Target: HD domain-containing protein from Selenomonas.

Target sequence: MLEQLCFEIEDMNLKVELAVRERQLCYRVGDGEFAVLDGGRRWLRRLEKLHLGSWRASYQPPVPPERHSLWRLAFKDSKLGQRRIVGDNAHPGSWAAFIDLMNEIPGVEINRVRQLEQVALILHDTMDNPRGNIYLPKSKKISLVEKLIINRGKHILVFTRHKQGLGTERHAFDSVRNVPLLLERIAEHAAEWQMQQDGVTDDFLPRVEWKLSWRDGSEDTGCYVLRGDAMPEPWKNFMEEIGKFTGNVRGRIF

Starting minibinder: MDAFEELEEEANTAARLLELLRRNGIPKEAYEKVDSLGRRFQVVRAYDPEDPDRPILISEQLPR

Folding the sequences together gives this model.
Amino acid sequence: MLEQLCFEIEDMNLKVELAVRERQLCYRVGDGEFAVLDGGRRWLRRLEKLHLGSWRASYQPPVPPERHSLWRLAFKDSKLGQRRIVGDNAHPGSWAAFIDLMNEIPGVEINRVRQLEQVALILHDTMDNPRGNIYLPKSKKISLVEKLIINRGKHILVFTRHKQGLGTERHAFDSVRNVPLLLERIAEHAAEWQMQQDGVTDDFLPRVEWKLSWRDGSEDTGCYVLRGDAMPEPWKNFMEEIGKFTGNVRGRIF
Amino acid sequence: MDAFEELEEEANTAARLLELLRRNGIPKEAYEKVDSLGRRFQVVRAYDPEDPDRPILISEQLPR
């Protein structure tokens, strides 16, 4: 009978602790407090069907991976005793079922697919002044602000472009069919945005700020500093999908 | 109000104008365009009665 269990994934900074206390299954995620898991007896019976006692002590690939993904499992069972299992990119055959069970614990989301509700972007840049005869020299840069918002519930994409001294263009695209598809394409690249974003930025740098709003209510924000005319790799995939949607309406970077 | 909240208001305004166009009509100028992929769009310049100085271009893809 399971007495306690600790599961860790280092690159996710995830720690899940389980303890059986007074015939109830209690859990803790990270530095949180222990709580009782609803349906803990059924959860434990499903865990027993995975036969953790048959797992090897170590799961290592035969060739060192380019990128380590370390995990650890430690448990104490009244019949099996104490066991410690470590792995790096290699997993037991029942791994997927184990992860499904772990994902039933409140606050645990391993490899969960999320759906986007909204994407919002704000670009800050400069551009050449196209009107040299309005008392500003053509060599003087003017500010450019572009904004993009894509919303699933409204089935709309709105793009605005403000050029200092020249006014604001506003464009909207409405598609019940294509807006959700565009959001699904963008969601496929969201992890790359999180891994390759810039940190704190100077307000003078050309940049794109973004906010991703997920249907579960969570939000992710970030910033990309633009470096000349080069498009960052995560941006290329994202902007290609937007450009396919908007047709001839183009921004600074889509 | 932060910059993202302002942008969400732009989306709300565009959605409201689109609804008004579909129900009752509003002052508008309309034309068709075709993009470089051969996709046809109806483009409408819509004027918001509450903010007529800030028209919006609304594009809807037409069947081929």
């Amino acid at each position: 009978m399971l007495e306690q269990l600790c599961f860790e994934i280092e690159d996710m900074n995830l720690k899940v602790e389980l303890a059986v206390r007074e015939r109830q299954l209690c859990y803790r995620v990270g530095d949180g407090e222990f709580a009782v898991l609803d349906g803990g007896r059924r959860w434990l019976r499903r865990l027993e069907k995975l036969h953790l006692g048959s797992w090897r002590a170590s799961y290592q690939p035969p060739v060192p991976p380019e990128r380590h993904s370390l995990w650890r499992l430690a448990f104490k069972d009244s019949k099996l005793g104490q066991r410690r299992i470590v792995g790096d990119n290699a997993h037991p055959g029942s791994w997927a079922a184990f992860i499904d069970l772990m994902n039933e614990i409140p606050g645990v989301e391993i490899n969960r697919v999320r759906q986007l509700e909204q994407v919002a972007l704000i670009l800050h840049d400069t551009m050449d002044n196209p009107r040299g005869n309005i008392y500003l020299p053509k060599s003087k840069k003017i500010s450019l602000v572009e904004k993009l918002i894509i919303n699933r519930g409204k089935h709309i994409l709105v793009f605005t472009r403000h050029k200092q001294g020249l006014g604001t263009e506003r464009h909207a695209f409405d598609s019940v069919r294509n807006v959700p598809l565009l959001l699904e394409r963008i969601a496929e690249h969201a992890a790359e945005w999180q891994m390759q974003q810039d940190g704190v930025t100077d307000d003078f740098l050309p940049r794109v700020e973004w906010k991703l709003s997920w249907r579960d209510g969570s939000e992710d924000t970030g910033c990309y500093v633009l470096r000349g005319d080069a498009m960052p790799e995560p941006w290329k995939n994202f902007m290609e999908e937007i450009g396919k949607f908007t047709g001839n309406v183009r921004g600074r970077i889509f | 109000m932060d910059a993202f909240e302002e942008l969400e208001e732009e989306a709300n305004t565009a959605a409201r104008l689109l609804e008004l166009l579909r129900r009752n009509g509003i002052p508008k100028e309309a034309y068709e365009k075709v993009d470089s992929l051969g996709r046809r769009f109806q483009v409408v310049r819509a004027y918001d009665p509450e903010d007529p100085d800030r028209p919006i271009l609304i594009s809807e893809q037409l069947p081929r």

All structures and outcomes here come from computational predictions, not from measurements.

## Trial 1: E10→R, A15→R, L57→T

In the starting design, the first template, binder E10 grazes target V158 and R170, and A15 rests on target K154. Binder L57 pairs its backbone with target R170 and A172 and lies against H171. Predicted affinity falls sharply, and the variant cannot be placed reliably. Both new arginines may face positive target side chains, though any of the mutations could be responsible.

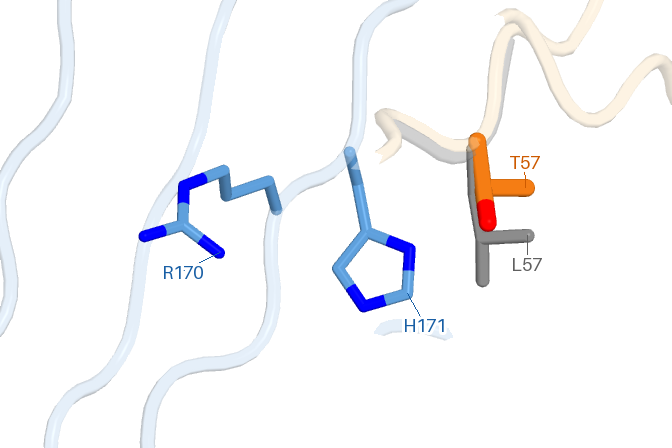
L57→T near target R170 and H171, with the old side chain gray, the new one orange and target residues blue. Each close-up shows one of several predicted models, with close polar atoms joined by dashes; a bond that most other predictions lack is treated as absent in the text.

## Trial 2: S59→K

S59, on the binder's third strand, forms backbone hydrogen bonds with target A172 and D174 and touches F173. Predicted binding is reduced. Lysine keeps these contacts, but binder D35, S36 and I56 lose theirs with target G247, N248 and A172, respectively. The longer side chain may nudge the binder out of position.

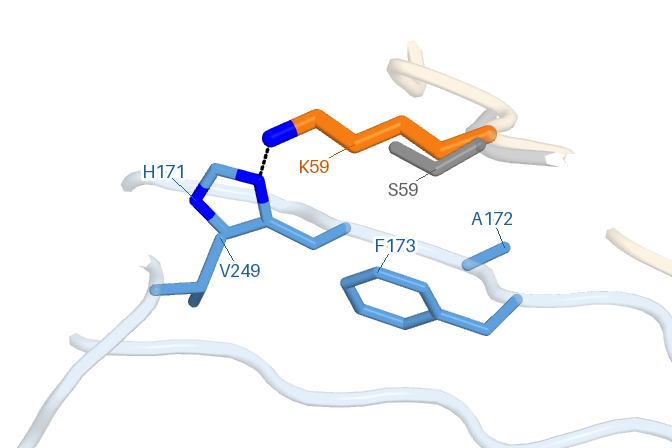
S59→K beside target H171, A172, F173 and V249.

## Trial 3: E10→L, A11→I, I56→W

Binder E10 lies at the edge of target V158 and R170, A11 meets target I149, and I56 covers target R170 and A172. The variant is predicted to bind much more weakly. No dependable complex emerges, so crowding by the added bulk is only a possibility.

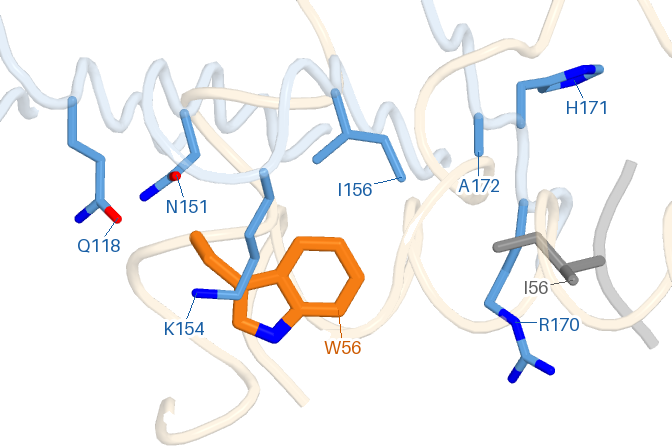
I56→W, with the variant overlaid on the template's pose, near target R170, H171 and A172.

## Trial 4: E8→Y, A11→W, P55→L

Binder E8 hydrogen-bonds to target Q118 and forms a salt bridge with K211. Both E8 and A11 touch target I149, while the backbone of binder P55 bonds to target R170. Predicted binding is greatly reduced, with no trustworthy placement. Tyrosine cannot keep the salt bridge, and tryptophan may be too large to fit beneath the helix.

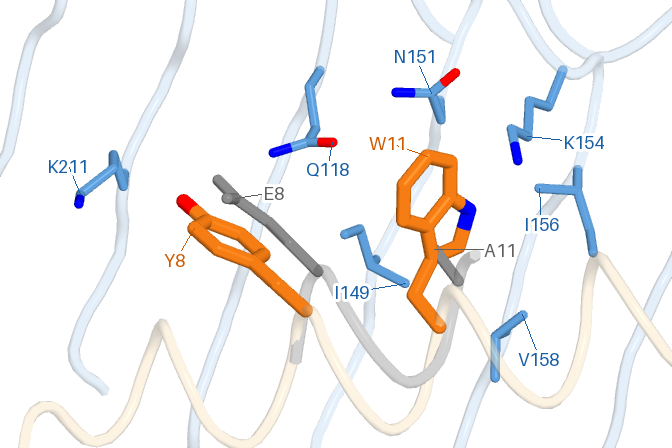
A11→W and E8→Y among target Q118, I149, I156 and K211.

## Trial 5: F4→N, L7→M, A14→P

On the binder's first helix, F4 nestles against target A120, I122 and E209 through K211, and L7 against A120 and K147 through I149. Binder A14 skims target I156, V158 and A172. Predicted affinity falls steeply, and the binding geometry becomes uncertain. Losing the aromatic anchor and putting proline inside a helix are both plausible causes.

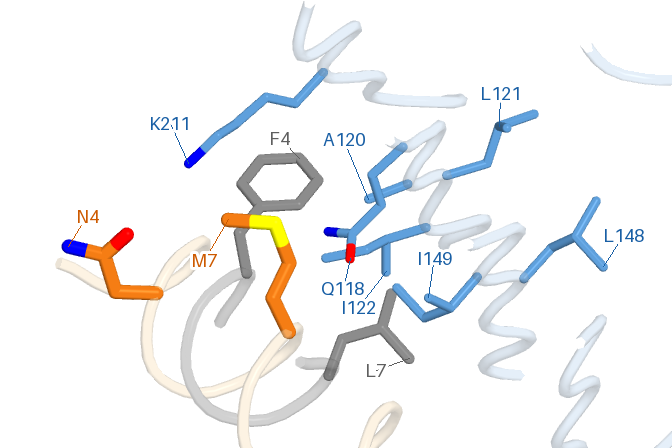
L7→M and F4→N near target A120, I122, I149 and K211.

## Trial 6: A11→L, L37→F, Q61→L

Binder A11 touches target I149, loop residue L37 has no lasting contact, and Q61 brushes target N178. Predicted binding is improved, and this variant becomes the template.

L11 now reaches target I149, N151, K154 and I156, while F37 and L61 have no consistent partners. Binder E10 gains a salt bridge to target R170, and I56 gains contact with target H171. Binder E8 loses its salt bridge to target K211, and N12 its hydrogen bond to target K154. Leucine probably fills a partly hydrophobic space that alanine leaves open, but its contribution is not isolated.

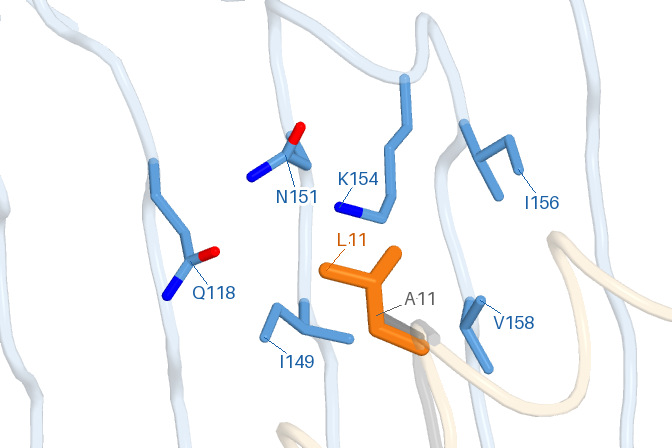
A11→L amid target I149, N151, K154 and I156.

## Trial 7: E10→K

In the new template, binder E10 forms a salt bridge with target R170. With lysine there, predicted affinity falls. K10 only grazes target V158 and T160. The likely reason is that attraction to the arginine gives way to a like charge.

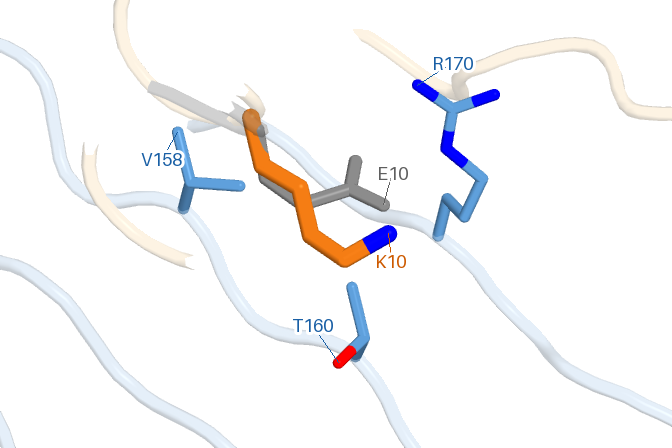
E10→K beside target V158, T160 and R170.

## Trial 8: E10→Y, R22→K, P55→E

Binder E10 and R22 form salt bridges with target R170 and D174, respectively, and P55 lightly touches R170. Predicted binding is strongly reduced. Y10 lies against target T160 and R170 and hydrogen-bonds to the latter, K22 keeps its salt bridge, and E55 stays peripheral. Losing the charge pair at position 10 may contribute, but the contacts do not explain so large a drop.

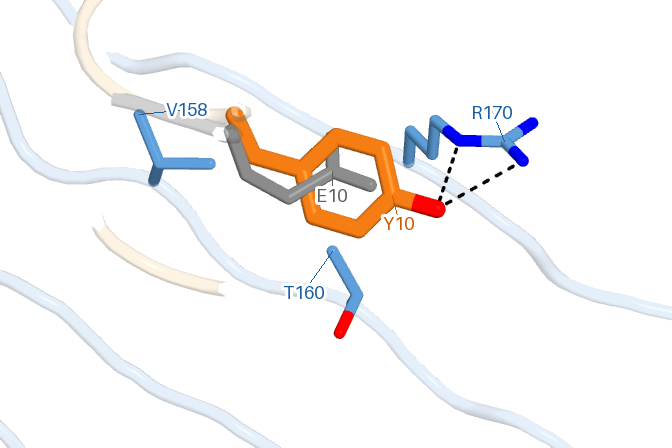
E10→Y with target V158, T160 and R170.

## Trial 9: A15→M, R39→T, F41→Y

Binder A15 rests on target K154. On the second strand, R39 lies against target K244 and bonds to its backbone, while F41 covers target G247. This combination is predicted to bind far more weakly.

M15 adds contact with target I156 as binder L11 loses it, and binder I56 leaves target H171. T39 disengages, and Y41 only skims target T246 and G247. Threonine is probably too short to replace arginine, and methionine may compete with L11.

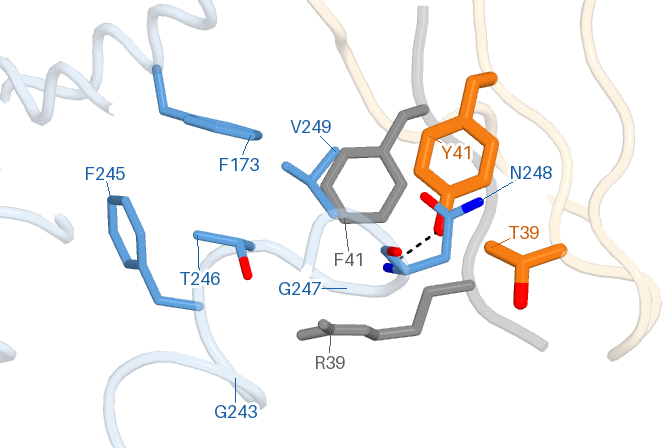
F41→Y and R39→T near target F245, T246 and G247.

## Trial 10: A3→D, L7→F, F37→M

Binder A3 just reaches target I122 and K147, L7 sits on target A120, K147 and I149, and F37 has no stable partner. A large fall in predicted affinity follows. D3 lies near the like charge of target E209. F7 spreads onto target L121, I122 and L148 as well, but binder L11 loses target I156. Repulsion or a displaced helix could outweigh the broader packing.

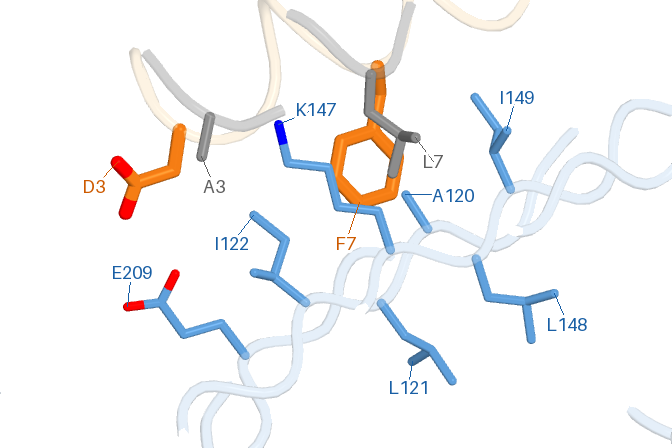
L7→F and A3→D around target A120, I122, K147 and E209.

## Trial 11: T13→D

T13, on the binder's first helix, makes only glancing contact with target R170. Predicted binding is essentially unchanged, and the template keeps threonine. D13 is equally peripheral, and binder L11 loses contact with target I156. An opposite charge seems to add little unless it is placed to form a salt bridge.

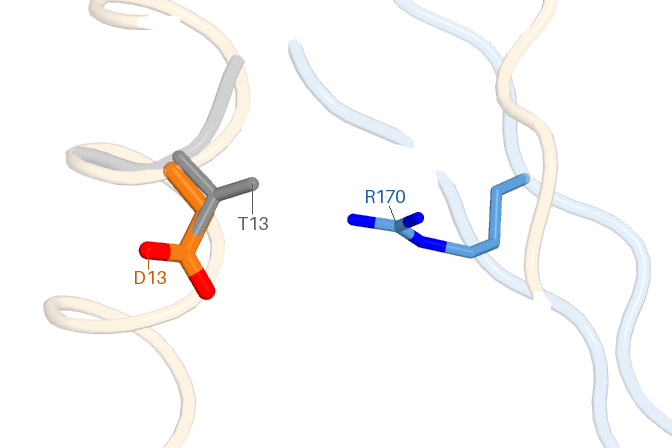
T13→D beside target R170.

## Trial 12: E8→L, E10→K, R39→M

Binder E8 hydrogen-bonds to target Q118, E10 pairs with target R170, and R39 bonds to the backbone of target K244. Predicted binding is severely reduced, and no reliable arrangement is found. The new side chains cannot reproduce these polar links. E10→K is already unfavorable alone, and the other mutations appear to add to the cost.

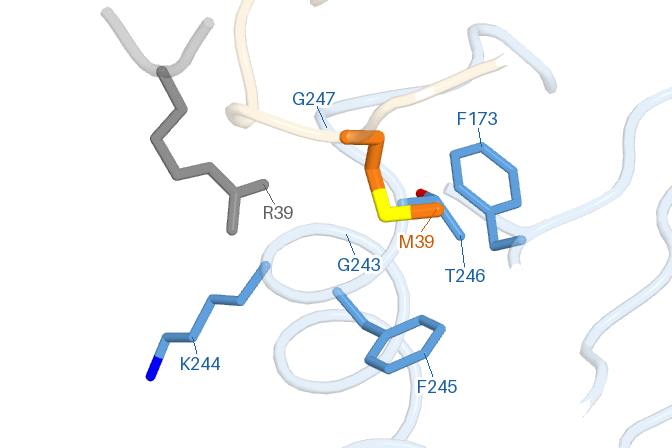
R39→M, with the variant superimposed on the template's pose, near target K244, F245 and G247.

## Trial 13: L7→F, N12→L, R39→S

Binder L7 contacts target A120, K147 and I149, N12 brushes target K154, and R39 holds the backbone of target K244. Predicted affinity falls a long way, leaving the binder's position unresolved. Serine probably lacks arginine's reach, and phenylalanine may again disturb the helix, but their effects cannot be separated.

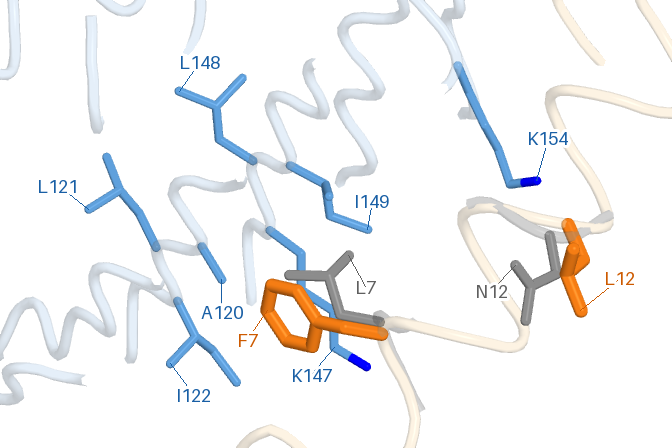
L7→F and N12→L near target A120, K147, I149 and K154.

## Trial 14: S36→A

S36, in a binder loop, scarcely meets target N248. The mutation leaves predicted binding about the same and is not carried forward. Alanine makes the same faint contact, suggesting that the hydroxyl contributes little.

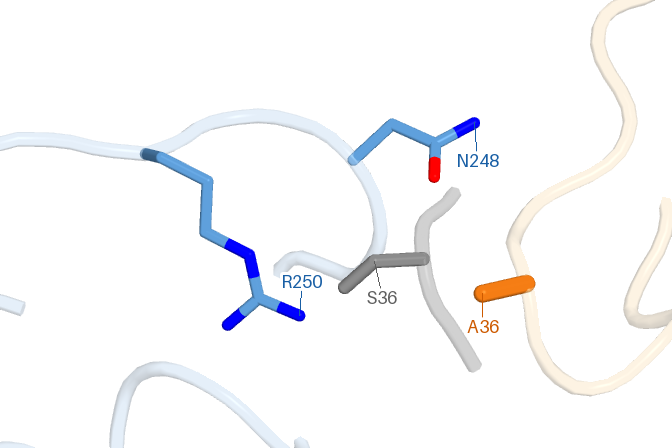
S36→A with target N248 and R250.

## Trial 15: E60→T

E60, on the binder's third strand, has no persistent contact with the target. Predicted affinity rises, and T60 joins the template. Threonine only brushes target D174. Elsewhere, binder R39 gains a hydrogen bond to the backbone of target F245, and L57 loses contact with target H171. Removing a negative charge near D174 may help, as may threonine's preference for strands.

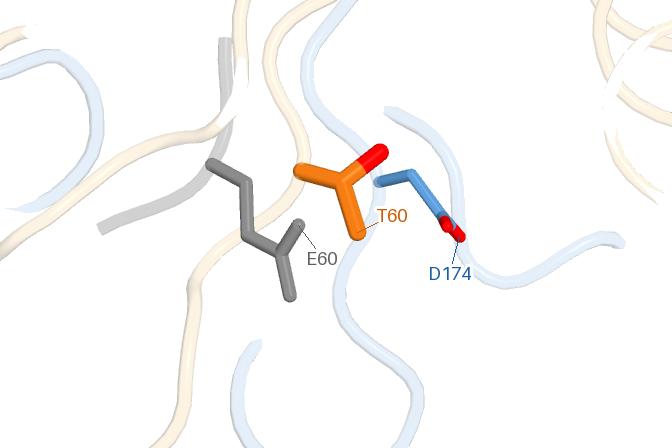
E60→T next to target D174.

## Trial 16: A3→G, D35→I, I56→L

Binder A3 grazes target I122, D35 lies on target G247, and I56 rests on target R170 and H171. The result is much weaker predicted binding. G3 remains marginal and L56 adds target A172, but I35 disengages and binder F37 loses a contact it now has with target K244. A looser hold on that region is one possible cause, and glycine may also fray the helix.

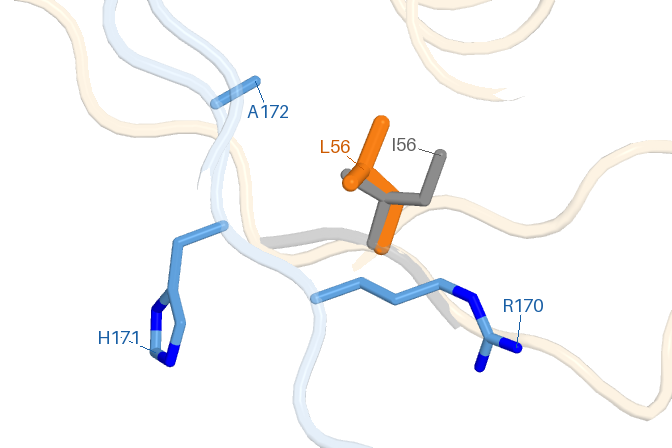
I56→L alongside target R170, H171 and A172.

## Trial 17: T13→E, A14→F, I58→W

All three binder residues make only light contact: T13 with target R170, A14 with I156, V158 and A172, and I58 with A172. Predicted binding is greatly reduced.

E13 has no steady partner, F14 presses on target V158 and R170, and W58 covers target A172 and D174. Both W58 and binder T60 hydrogen-bond to D174, and binder E8 regains its salt bridge to target K211. However, binder E10 and R54 lose their bonds to R170, and binder L18 leaves D174. The large rings seem to make their contacts at the expense of more useful ones.

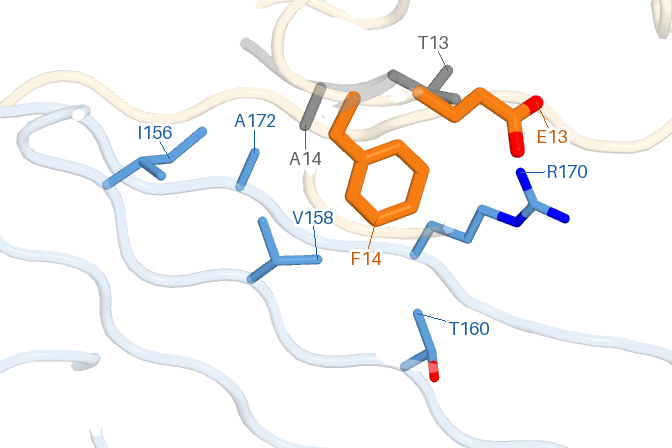
A14→F and T13→E near target I156, V158, R170 and A172.

## Trial 18: L7→V, R22→K, L61→R

Binder L7 sits on target A120, K147 and I149, R22 pairs with target D174, and L61 skims target D174, S175 and N178. The variant is predicted to bind more weakly. V7 trades target A120 for I122, K22 forms no salt bridge, and R61 finds no lasting partner. Altered packing or the lost charge pair may be responsible, although lysine does keep that pair in trial 8.

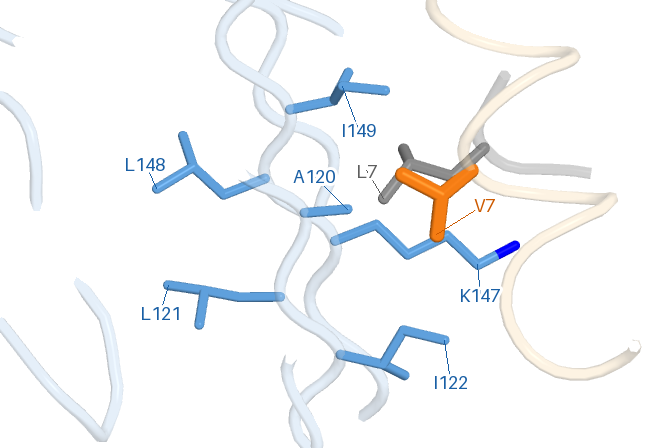
L7→V among target A120, I122, K147 and I149.

## The best design and what the predictions favor

The best design comes from trial 15 and carries A11→L, L37→F, E60→T and Q61→L. It is predicted to bind far more tightly than the start, with a confidently modelled interface.

Final sequence: MDAFEELEEELNTAARLLELLRRNGIPKEAYEKVDSFGRRFQVVRAYDPEDPDRPILISTLLPR

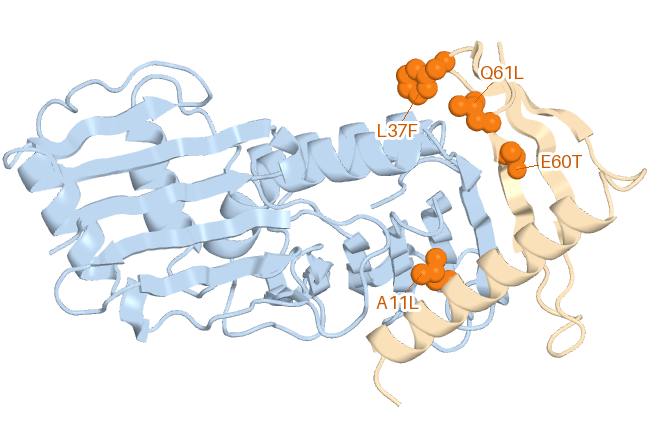
The final complex, with the target pale blue, the binder pale orange and side chains that differ from the start as orange spheres.

The predictions favor a binder helix with an aromatic residue at position 4 and leucines at 7 and 11, covering target A120, I122, I149 and I156. Complementary charges flank this face: binder E6, E10 and R22 pair with target K147, R170 and D174, respectively, while E8 hydrogen-bonds to target Q118. Among these, only E10 is supported by a single mutation.

Binder L57 and S59 pair backbone to backbone with the target strand from R170 to D174, supported by hydrophobic I56. Here the predictions prefer small serine to lysine at 59, and neutral threonine to glutamate at 60. A long hydrogen-bond donor, binder R39, reaches the backbone of target K244 and F245.

The predictions argue against a positive charge at binder position 10. Less certainly, because the mutations come in groups, they also disfavor replacing F4 or R39, putting proline in the helix, adding an acid near target E209, and placing aromatic rings at binder positions 7, 11, 14 or 58. They favor filling available space while preserving the strand pairing and the salt bridge to target R170.